The target is the putative oxidoreductase DltE from Pseudomonadota.

Target sequence: MNFKGKIVLITGGASGIGAALAQRLKREGSTVIICGRDVNKLAAAAVKIGVTGYRCDVSDPEDCRTLIDMVGSEFGGLDMLVNCAGILLQYDMARVSDGMEKIRAEIETNAIAPVNLTYLALPLLKKSKAPTIVFVSSGLAYAAFAPTPVYSGTKALIHHVAQCLRHQFKSIGIRVFELLPPVTDTPLAADMNAAAFRKSPPEDVVDDLIKAMRAGKYEVPSGQSKQLRLMSRLAPRFLFDRMATALERK

Starting minibinder sequence: MTKEEILEYYVENEEEIIKIPEDPYEKEMYEQYKKMNKEELTDLLEEIIEIGEEAKPFMEQLKKVLKVLLKVFKEKGIDVEEVLEEIKNK

Here is the predicted structure of the unmutated complex.
């Protein structure tokens, strides 16, 4: 896959994996647009990386329509959509305050938004010679983590959606990749084996995605997500039970 | 684990592989694997090979899983060496 001259839209591009990918694709010769809802963080990231920033709250369907319309009118097309925006909330369902608001926020941002944006972007993507969609899910798509019940569910949802759309979009030439990053900012690594749950730098995760896209590998577990994929197939109940009590063991 | 390491384990540890699992999680894995056909069992073995060196931090746990998996191969009369020859390395 060649990135030179490609028009790329990255949600959640102001930080983390999204920002690292924006920087990498900029260096590879892509025209990159990043979006996010915090205008100050977005502007700072856009200047630092040297890319275009557009304010968009992906949980708001009208913001998504405006974003896609502006990409079409200002840039003339879209070659790659990267659905990287997400939020992670850890809580006990029986104890959480404002639970309905938190539930809605995670589902709208992590699950509804990437599917909506994909749908809205289809007219632009169909005009590309090599259209690509990237869903950034998580290693938690392979194995639920009890302390993050809704987050885990949203990533499993996106995992299945990516599989289905990969099949459906073959006939219209749109490639669908899924990047499954390791869970880096959870207490999980502190209790289970620090070596096995070592944090991956965002640049290493981006390198895994770029290599996979060049090799035509559509499902891209990165770092410790590879161990989650393996264990979820070999011993799913053991893995779940081990992870569910990871914060309680010492 | 490489194909060579798996075959060596299989040949050198027959007595451990034949033993009925006593650990509750190994028992559950055993019941799960017994329901699988040859193609499904081969897929699991291929996954173990594919992860390669990344399995080192989990090697002790992976050996327990491999023991149960290879027990089921033996019980079903599946030729482990033949299957390993058919699996391509990455």
């Amino acid at each position: 896959m060649n990135f030179k001259g490609k028009i790329v839209l990255i949600t959640g591009g102001a930080s983390g994996i999204g920002a690292a990918l924006a920087q990498r694709l900029k260096r590879e010769g892509s025209t990159v647009i990043i979006c996010g809802r915090d205008v100050n963080k977005l502007a700072a990231a856009a200047v630092k990386i040297g890319v275009t920033g557009y304010r968009c709250d992906v949980s708001d369907p009208e913001d998504c329509r405006t974003l896609i319309d502006m990409v079409g009118s200002e840039f003339g097309g879209l070659d790659m959509l990267v659905n990287c925006a997400g939020i992670l909330l850890q809580y006990d369902m029986a104890r959480v305050s404002d639970g309905m608001e938190k539930i809605r926020a995670e589902i709208e941002t992590n699950a509804i938004a990437p599917v909506n944006l994909t749908y809205l972007a289809l007219p632009l993507l169909k005009k590309s010679k090599a259209p690509t969609i990237v869903f950034v899910s998580s290693g938690l798509a392979y194995a639920a983590f009890a302390p993050t019940p809704v987050y885990s569910g949203t990533k499993a949802l996106i995992h299945h959606v990516a599989q289905c759309l990969r099949h459906q979009f073959k006939s219209i030439g749109i490639r669908v990749f899924e990047l499954l990053p390791p869970v880096t900012d959870t207490p999980l690594a502190a209790d289970m084996n620090a070596a096995a749950f070592r944090k991956s730098p965002p640049e290493d995760v981006v390198d895994d995605l770029i290599k996979a896209m060049r090799a035509g590998k559509y499902e891209v577990p990165s770092g410790q997500s590879k161990q989650l994929r393996l264990m979820s197939r070999l011993a799913p109940r053991f893995l779940f039970d081990r992870m569910a009590t990871a914060l309680e063991r010492k | 684990m490489t194909k060579e390491e798996i075959l060596e384990y299989y040949v050198e540890n027959e007595e451990e592989i034949i033993k009925i699992p006593e650990d509750p999680y190994e028992k559950e894995m055993y019941e799960q694997y017994k329901k699988m056909n040859k193609e499904e069992l081969t897929d699991l073995l291929e996954e173990i090979i594919e992860i390669g060196e990344e399995a080192k931090p989990f090697m002790e746990q992976l050996k327990k899983v491999l023991k149960v998996l290879l027990k089921v191969f033996k019980e079903k009369g599946i030729d482990v060496e033949e299957v390993l020859e058919e699996i391509k390395n990455k």

All structures and binding outcomes described here are computed predictions, not measurements.

## Variant 1: p.Ile51Asn

Ile51, in helix 3 of the binder, rests against target Gln227 and Leu230. The calculation favors asparagine here, and this variant becomes the reference. Asn51 keeps only the Leu230 contact. Binder Phe58 trades target Gln227 for Met192 and Phe238, and binder Gln61 reaches target Met231. This added nonpolar packing may outweigh the loss of a salt bridge between binder Glu54 and target Lys226.

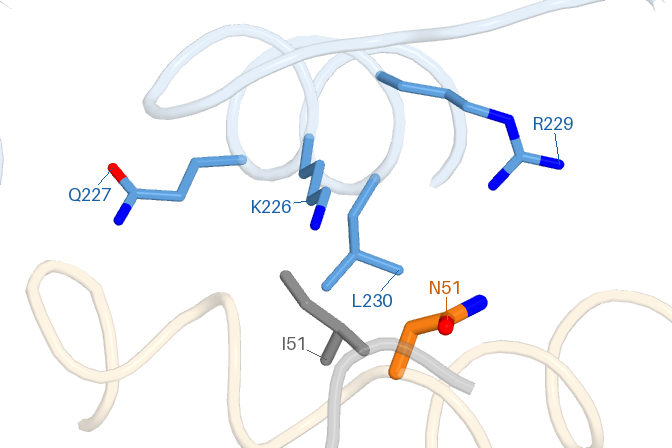
The p.Ile51Asn mutation, with the old side chain in gray, the new one in orange, and target Lys226, Gln227, Arg229 and Leu230 in blue. The close-ups each come from a single predicted structure, whose polar contacts are dashed; the discussion ignores those that don't recur across predictions.

## Variant 2: p.Tyr25Asp

Binder Tyr25, in helix 2, lies against target Arg237, Phe238 and Asp241, and hydrogen-bonds to Asp241. The mutation is disfavored, so tyrosine stays. Asp25 retains only Phe238, while binder Phe58 shifts from that residue to target Gln227. Aspartate probably lacks the reach of the ring, and its charge is a poor match for target Asp241.

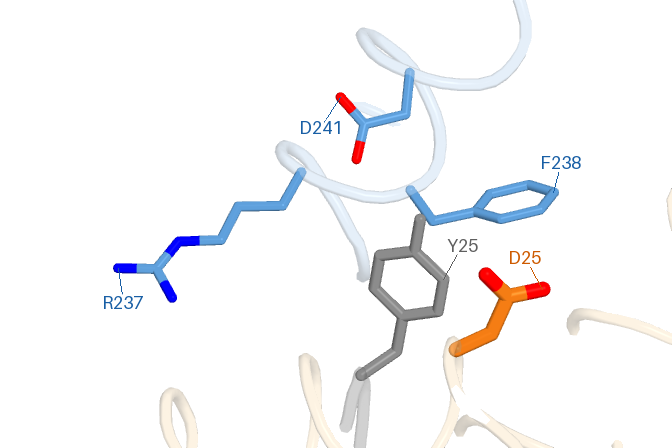
The p.Tyr25Asp site beside target Arg237, Phe238 and Asp241.

## Variant 3: p.Pro21Leu

Pro21 sits in a binder loop without lasting contact with the target. The calculation is indifferent to leucine, and the reference stands. Leu21 finds no steady partner either, which likely explains the tie.

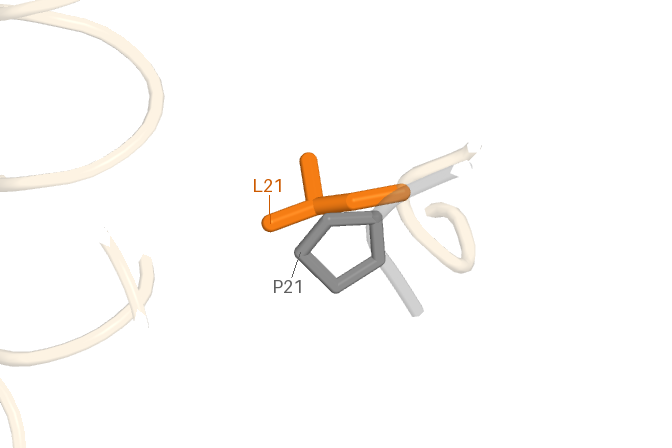
The p.Pro21Leu site, with no target residue near enough to show.

## Variant 4: p.Glu54Asp

In helix 3, binder Glu54 touches target Lys226 and hydrogen-bonds through its backbone to target Gln227. Aspartate is neither favored nor disfavored and is not kept. Both interactions survive, although binder Phe58 loses target Met192. A backbone bond plausibly depends little on side-chain length.

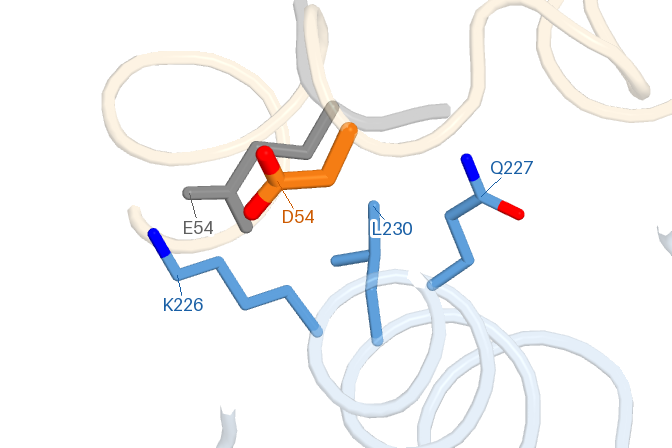
The p.Glu54Asp mutation with target Lys226, Gln227 and Leu230.

## Variant 5: p.Asn37Ser

Binder Asn37 is a loop residue with no stable partner on the target. Serine comes out about level with the reference, which is retained. Ser37 also makes no consistent contact, so this small polar exchange seems to lie outside the interface.

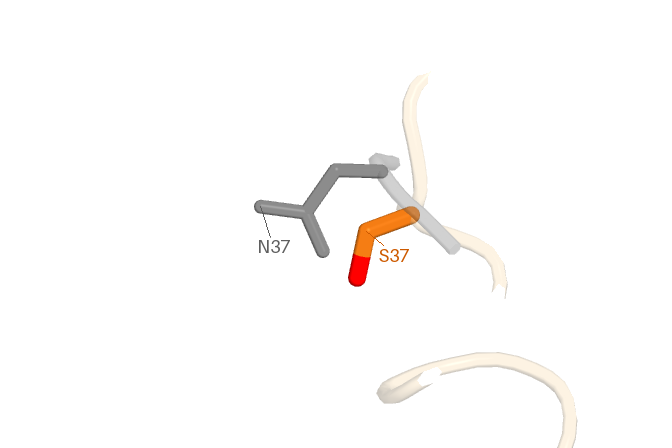
The p.Asn37Ser site, too far from the target for any of its residues to appear.

## Variant 6: p.Phe58Ile + p.Val65Asp

The binder's loop residue Phe58 nestles among target Met192, Met231 and Phe238, while its Val65, in helix 4, meets target Leu234. The calculation strongly disfavors the pair, and both mutations are dropped. No reliable binding pose emerges. Removing an aromatic ring and placing a charge against leucine could each disrupt hydrophobic packing, but their effects cannot be separated.

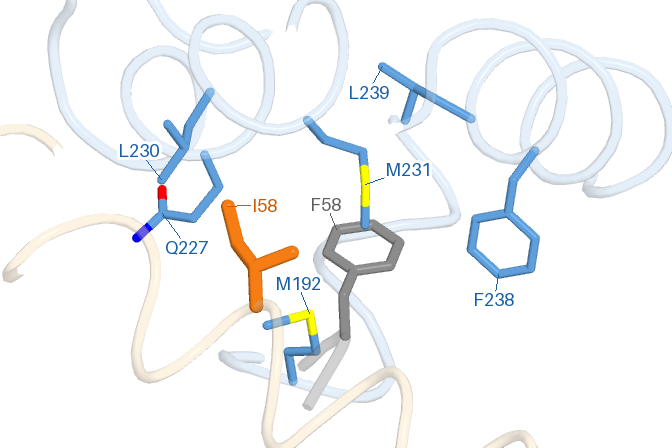
The p.Phe58Ile mutation amid target Met192, Gln227, Leu230, Met231, Phe238 and Leu239.

## Variant 7: p.Ala55Asp

Ala55, in binder helix 3, only grazes target Leu230 and Met231. Aspartate is disfavored, leaving alanine in place. Asp55 brushes target Gln227, and the backbone bond from binder Glu54 to that residue disappears. Binder Phe58 and Gln61 also lose target Phe238 and Met231, respectively. A larger, charged group beside this nonpolar patch probably unsettles its neighbors.

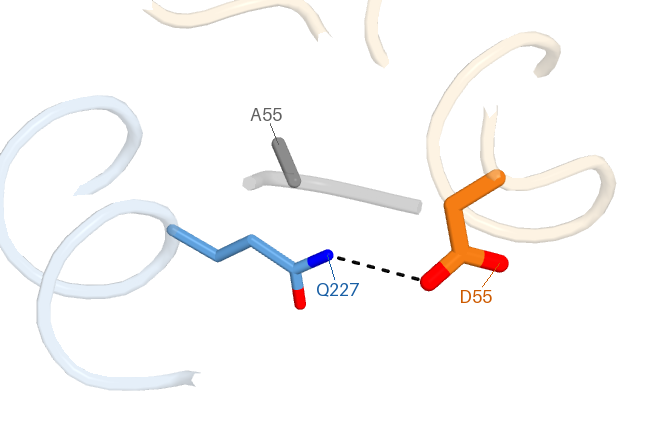
The p.Ala55Asp mutation near target Gln227, with the old binder superimposed on the new pose.

## Variant 8: p.Ile48Arg + p.Val65Leu

Binder Ile48, in helix 3, and Val65, in helix 4, both press against target Leu234. This combination is heavily disfavored and is discarded. The binder can no longer be placed with confidence, so its new contacts are unknown. Crowding or a buried charge near target Leu234 is plausible, though neither mutation is tested alone.

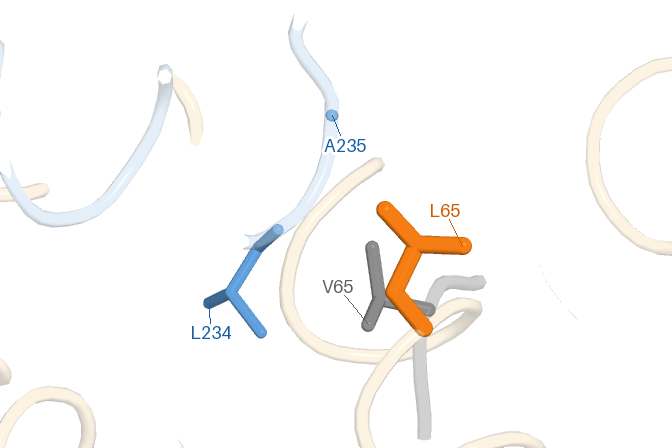
The p.Val65Leu mutation next to target Leu234 and Ala235.

## Variant 9: p.Gln32Arg + p.Leu44Tyr

Binder Gln32, in helix 2, lightly touches target Arg233 and Pro236, and binder Leu44, in helix 3, contacts target Leu234. Favored by the calculation, this variant becomes the reference.

Arg32 hydrogen-bonds to the backbone of target Leu234 and lies against Pro236. Tyr44 hydrogen-bonds to the backbone of target Arg233 and packs against both Arg233 and Leu234. These longer donors likely suit the carbonyls exposed near the end of the target helix. Together they appear to offset weaker packing by binder Ile48 on target Leu234 and the loss of salt bridges from binder Glu28 and Glu47 to target Arg237 and Arg229, respectively.

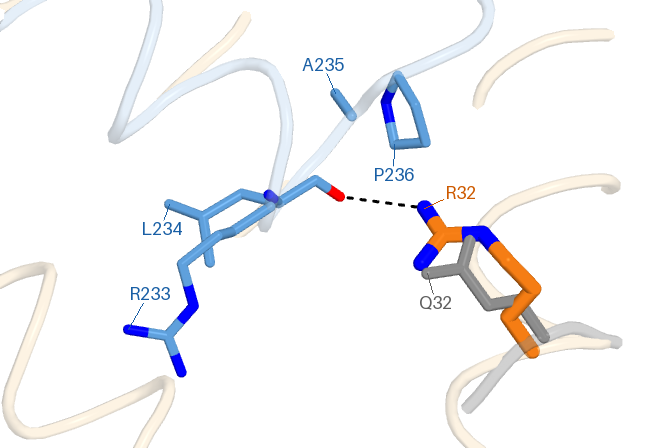
The p.Gln32Arg mutation with target Arg233, Leu234, Ala235 and Pro236.

## Variant 10: p.Ile48Thr + p.Gln61His

Binder Ile48 now only skims target Leu234, while binder Gln61, in helix 4, sits against target Met231 and Phe238. The pair is disfavored by a wide margin and is not carried forward. The prediction yields no trustworthy pose. Threonine may weaken packing within the binder, or the histidine ring may fit poorly where flexible glutamine lay, but the cause is unresolved.

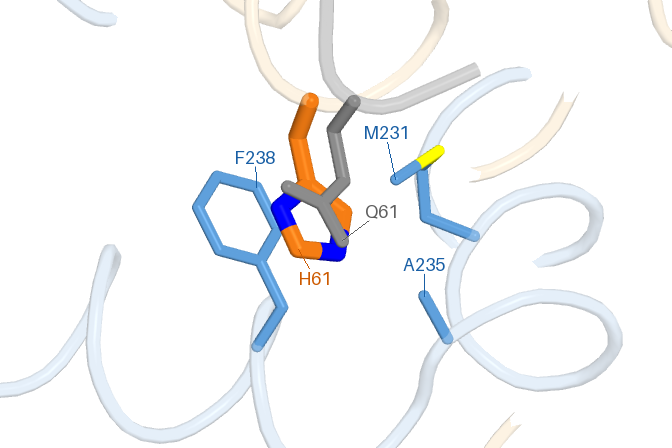
The p.Gln61His mutation facing target Met231, Ala235 and Phe238.

## Variant 11: p.Glu54Asp

In the current reference, binder Glu54 still contacts target Lys226 and bonds through its backbone to target Gln227. The calculation again shows no preference, and glutamate stays. This time Asp54 makes only glancing contact with those residues, while binder Glu47 regains its salt bridge to target Arg229. The changes may cancel, and either acid seems tolerated.

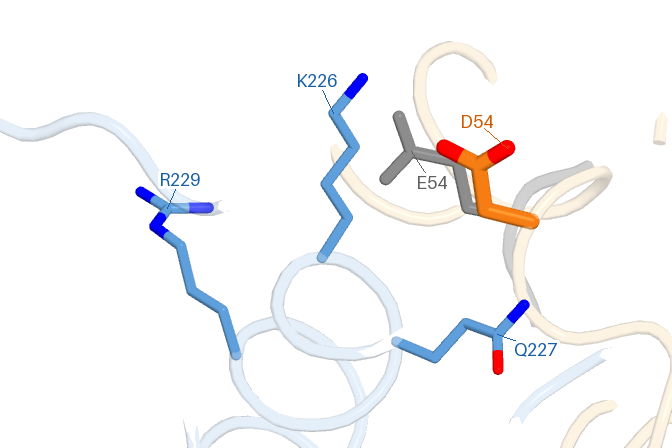
The p.Glu54Asp mutation alongside target Lys226, Gln227 and Arg229.

## Variant 12: p.Pro24Glu + p.Glu47Asp

Binder Pro24, in helix 2, has no persistent target contact. Binder Glu47, in helix 3, touches target Leu230 and forms a salt bridge with target Arg233. The calculation favors the pair, and both mutations enter the reference.

Glu24 pairs with target Arg237, despite lying near the like charge of target Asp241. Asp47 bridges target Arg229 and Arg233 while keeping Leu230. Binder Asp43 also gains a salt bridge to target Arg233, and binder Ile48 settles back against target Leu234. Better charge matching along this arginine-rich surface is the likely benefit, though neither mutation can be credited alone.

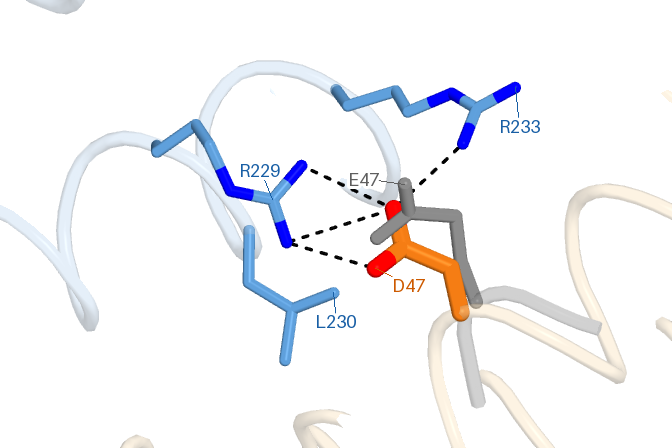
The p.Glu47Asp mutation with target Arg229, Leu230 and Arg233.

## Variant 13: p.Tyr25Glu + p.Arg32Val

Binder Tyr25 covers target Arg237 and Phe238 and hydrogen-bonds to Asp241, while binder Arg32 engages target Pro236 and the Leu234 backbone. The variant is strongly disfavored, so the reference holds. Glu25 keeps only Phe238, and Val32 has no steady contact. Binder Glu24 loses its bridge to target Arg237, and binder Met29 leaves target Ala235. Much of helix 2 seems to disengage, possibly through both mutations.

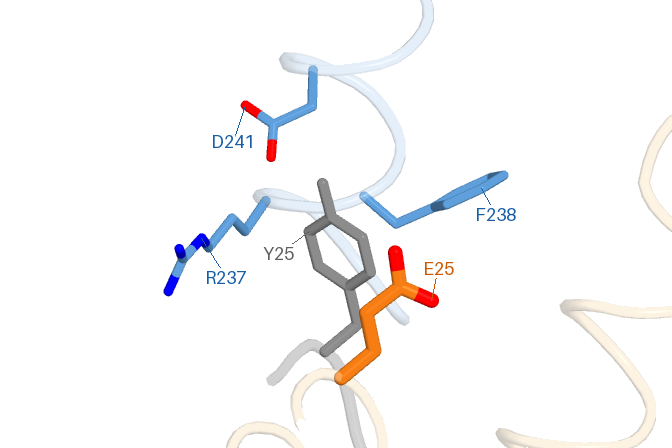
The p.Tyr25Glu mutation opposite target Arg237, Phe238 and Asp241.

## Variant 14: p.Glu28Tyr + p.Arg32Ile

Binder Glu28, in helix 2, leans on target Arg237, and a turn away binder Arg32 meets target Leu234 and Pro236. The calculation disfavors these mutations, and neither is kept. Tyr28 preserves the Arg237 contact, but Ile32 has no lasting partner. The lost hydrogen bond to the target backbone is a likely cost, although the contribution of Tyr28 is unknown.

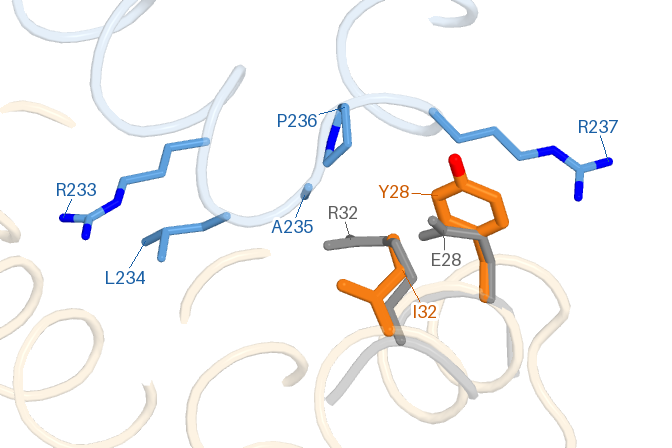
The p.Glu28Tyr + p.Arg32Ile mutations with target residues Arg233 through Arg237.

## Variant 15: p.Arg32Tyr

Here binder Arg32, which bonds to the backbone of target Leu234 and rests on Pro236, is mutated alone. Tyrosine is sharply disfavored, and arginine remains. Tyr32 makes no stable target contact. Since valine and isoleucine also lose contact, the position probably calls for arginine's long, flexible donor, which bulk or a ring hydroxyl cannot replace.

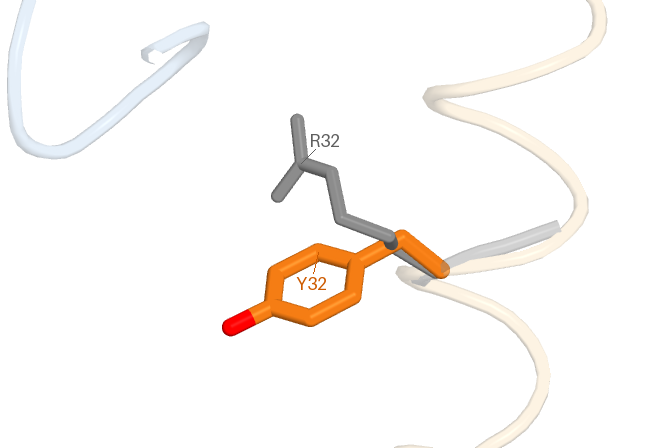
The p.Arg32Tyr site, with the old binder overlaid on the new pose and no target residue close enough to draw.

## The resulting design

The best design is variant 12, carrying p.Pro24Glu + p.Gln32Arg + p.Leu44Tyr + p.Glu47Asp + p.Ile51Asn. The calculation strongly favors it over the start and predicts its interface with confidence.

Final sequence: MTKEEILEYYVENEEEIIKIPEDEYEKEMYERYKKMNKEELTDYLEDIIENGEEAKPFMEQLKKVLKVLLKVFKEKGIDVEEVLEEIKNK

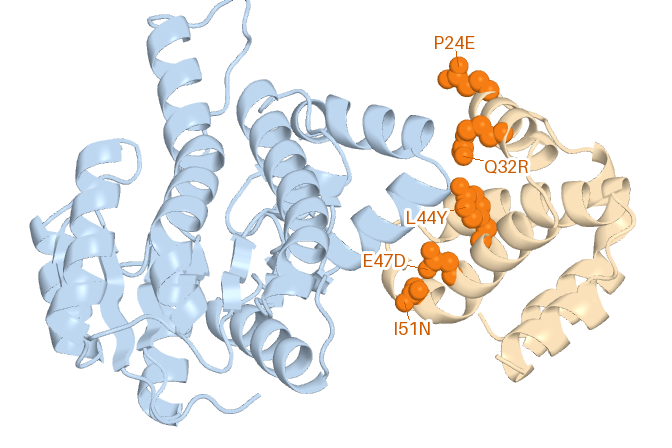
The final complex, with the target in pale blue, the binder in pale orange, and side chains that differ from the start as orange spheres.

## What the predictions favor

Around target Arg233 and Leu234, the predictions favor long side chains that hydrogen-bond to the backbone. Binder Arg32 has the clearest support, while Tyr44 is favored only as part of a pair. They also favor tyrosine at binder position 25, spanning target Arg237, Phe238 and Asp241, and acids at binder positions 24, 43 and 47 facing the target's arginines, though those acids are not tested individually.

The nonpolar contacts rest on binder Phe58 and Gln61 against target Met231 and Phe238, and on the aliphatic binder residues Ile48 and Val65 against target Leu234. Every variant that alters these is strongly disfavored, although each carries paired mutations. Nearby in the binder, asparagine is preferred to isoleucine at 51, and alanine to aspartate at 55.

The predictions argue against acids at binder positions 25 and 55 and against replacing Arg32, and they suggest caution with charge or extra bulk at 48 and 65. The mutations tried at binder positions 21, 37 and 54 make little predicted difference.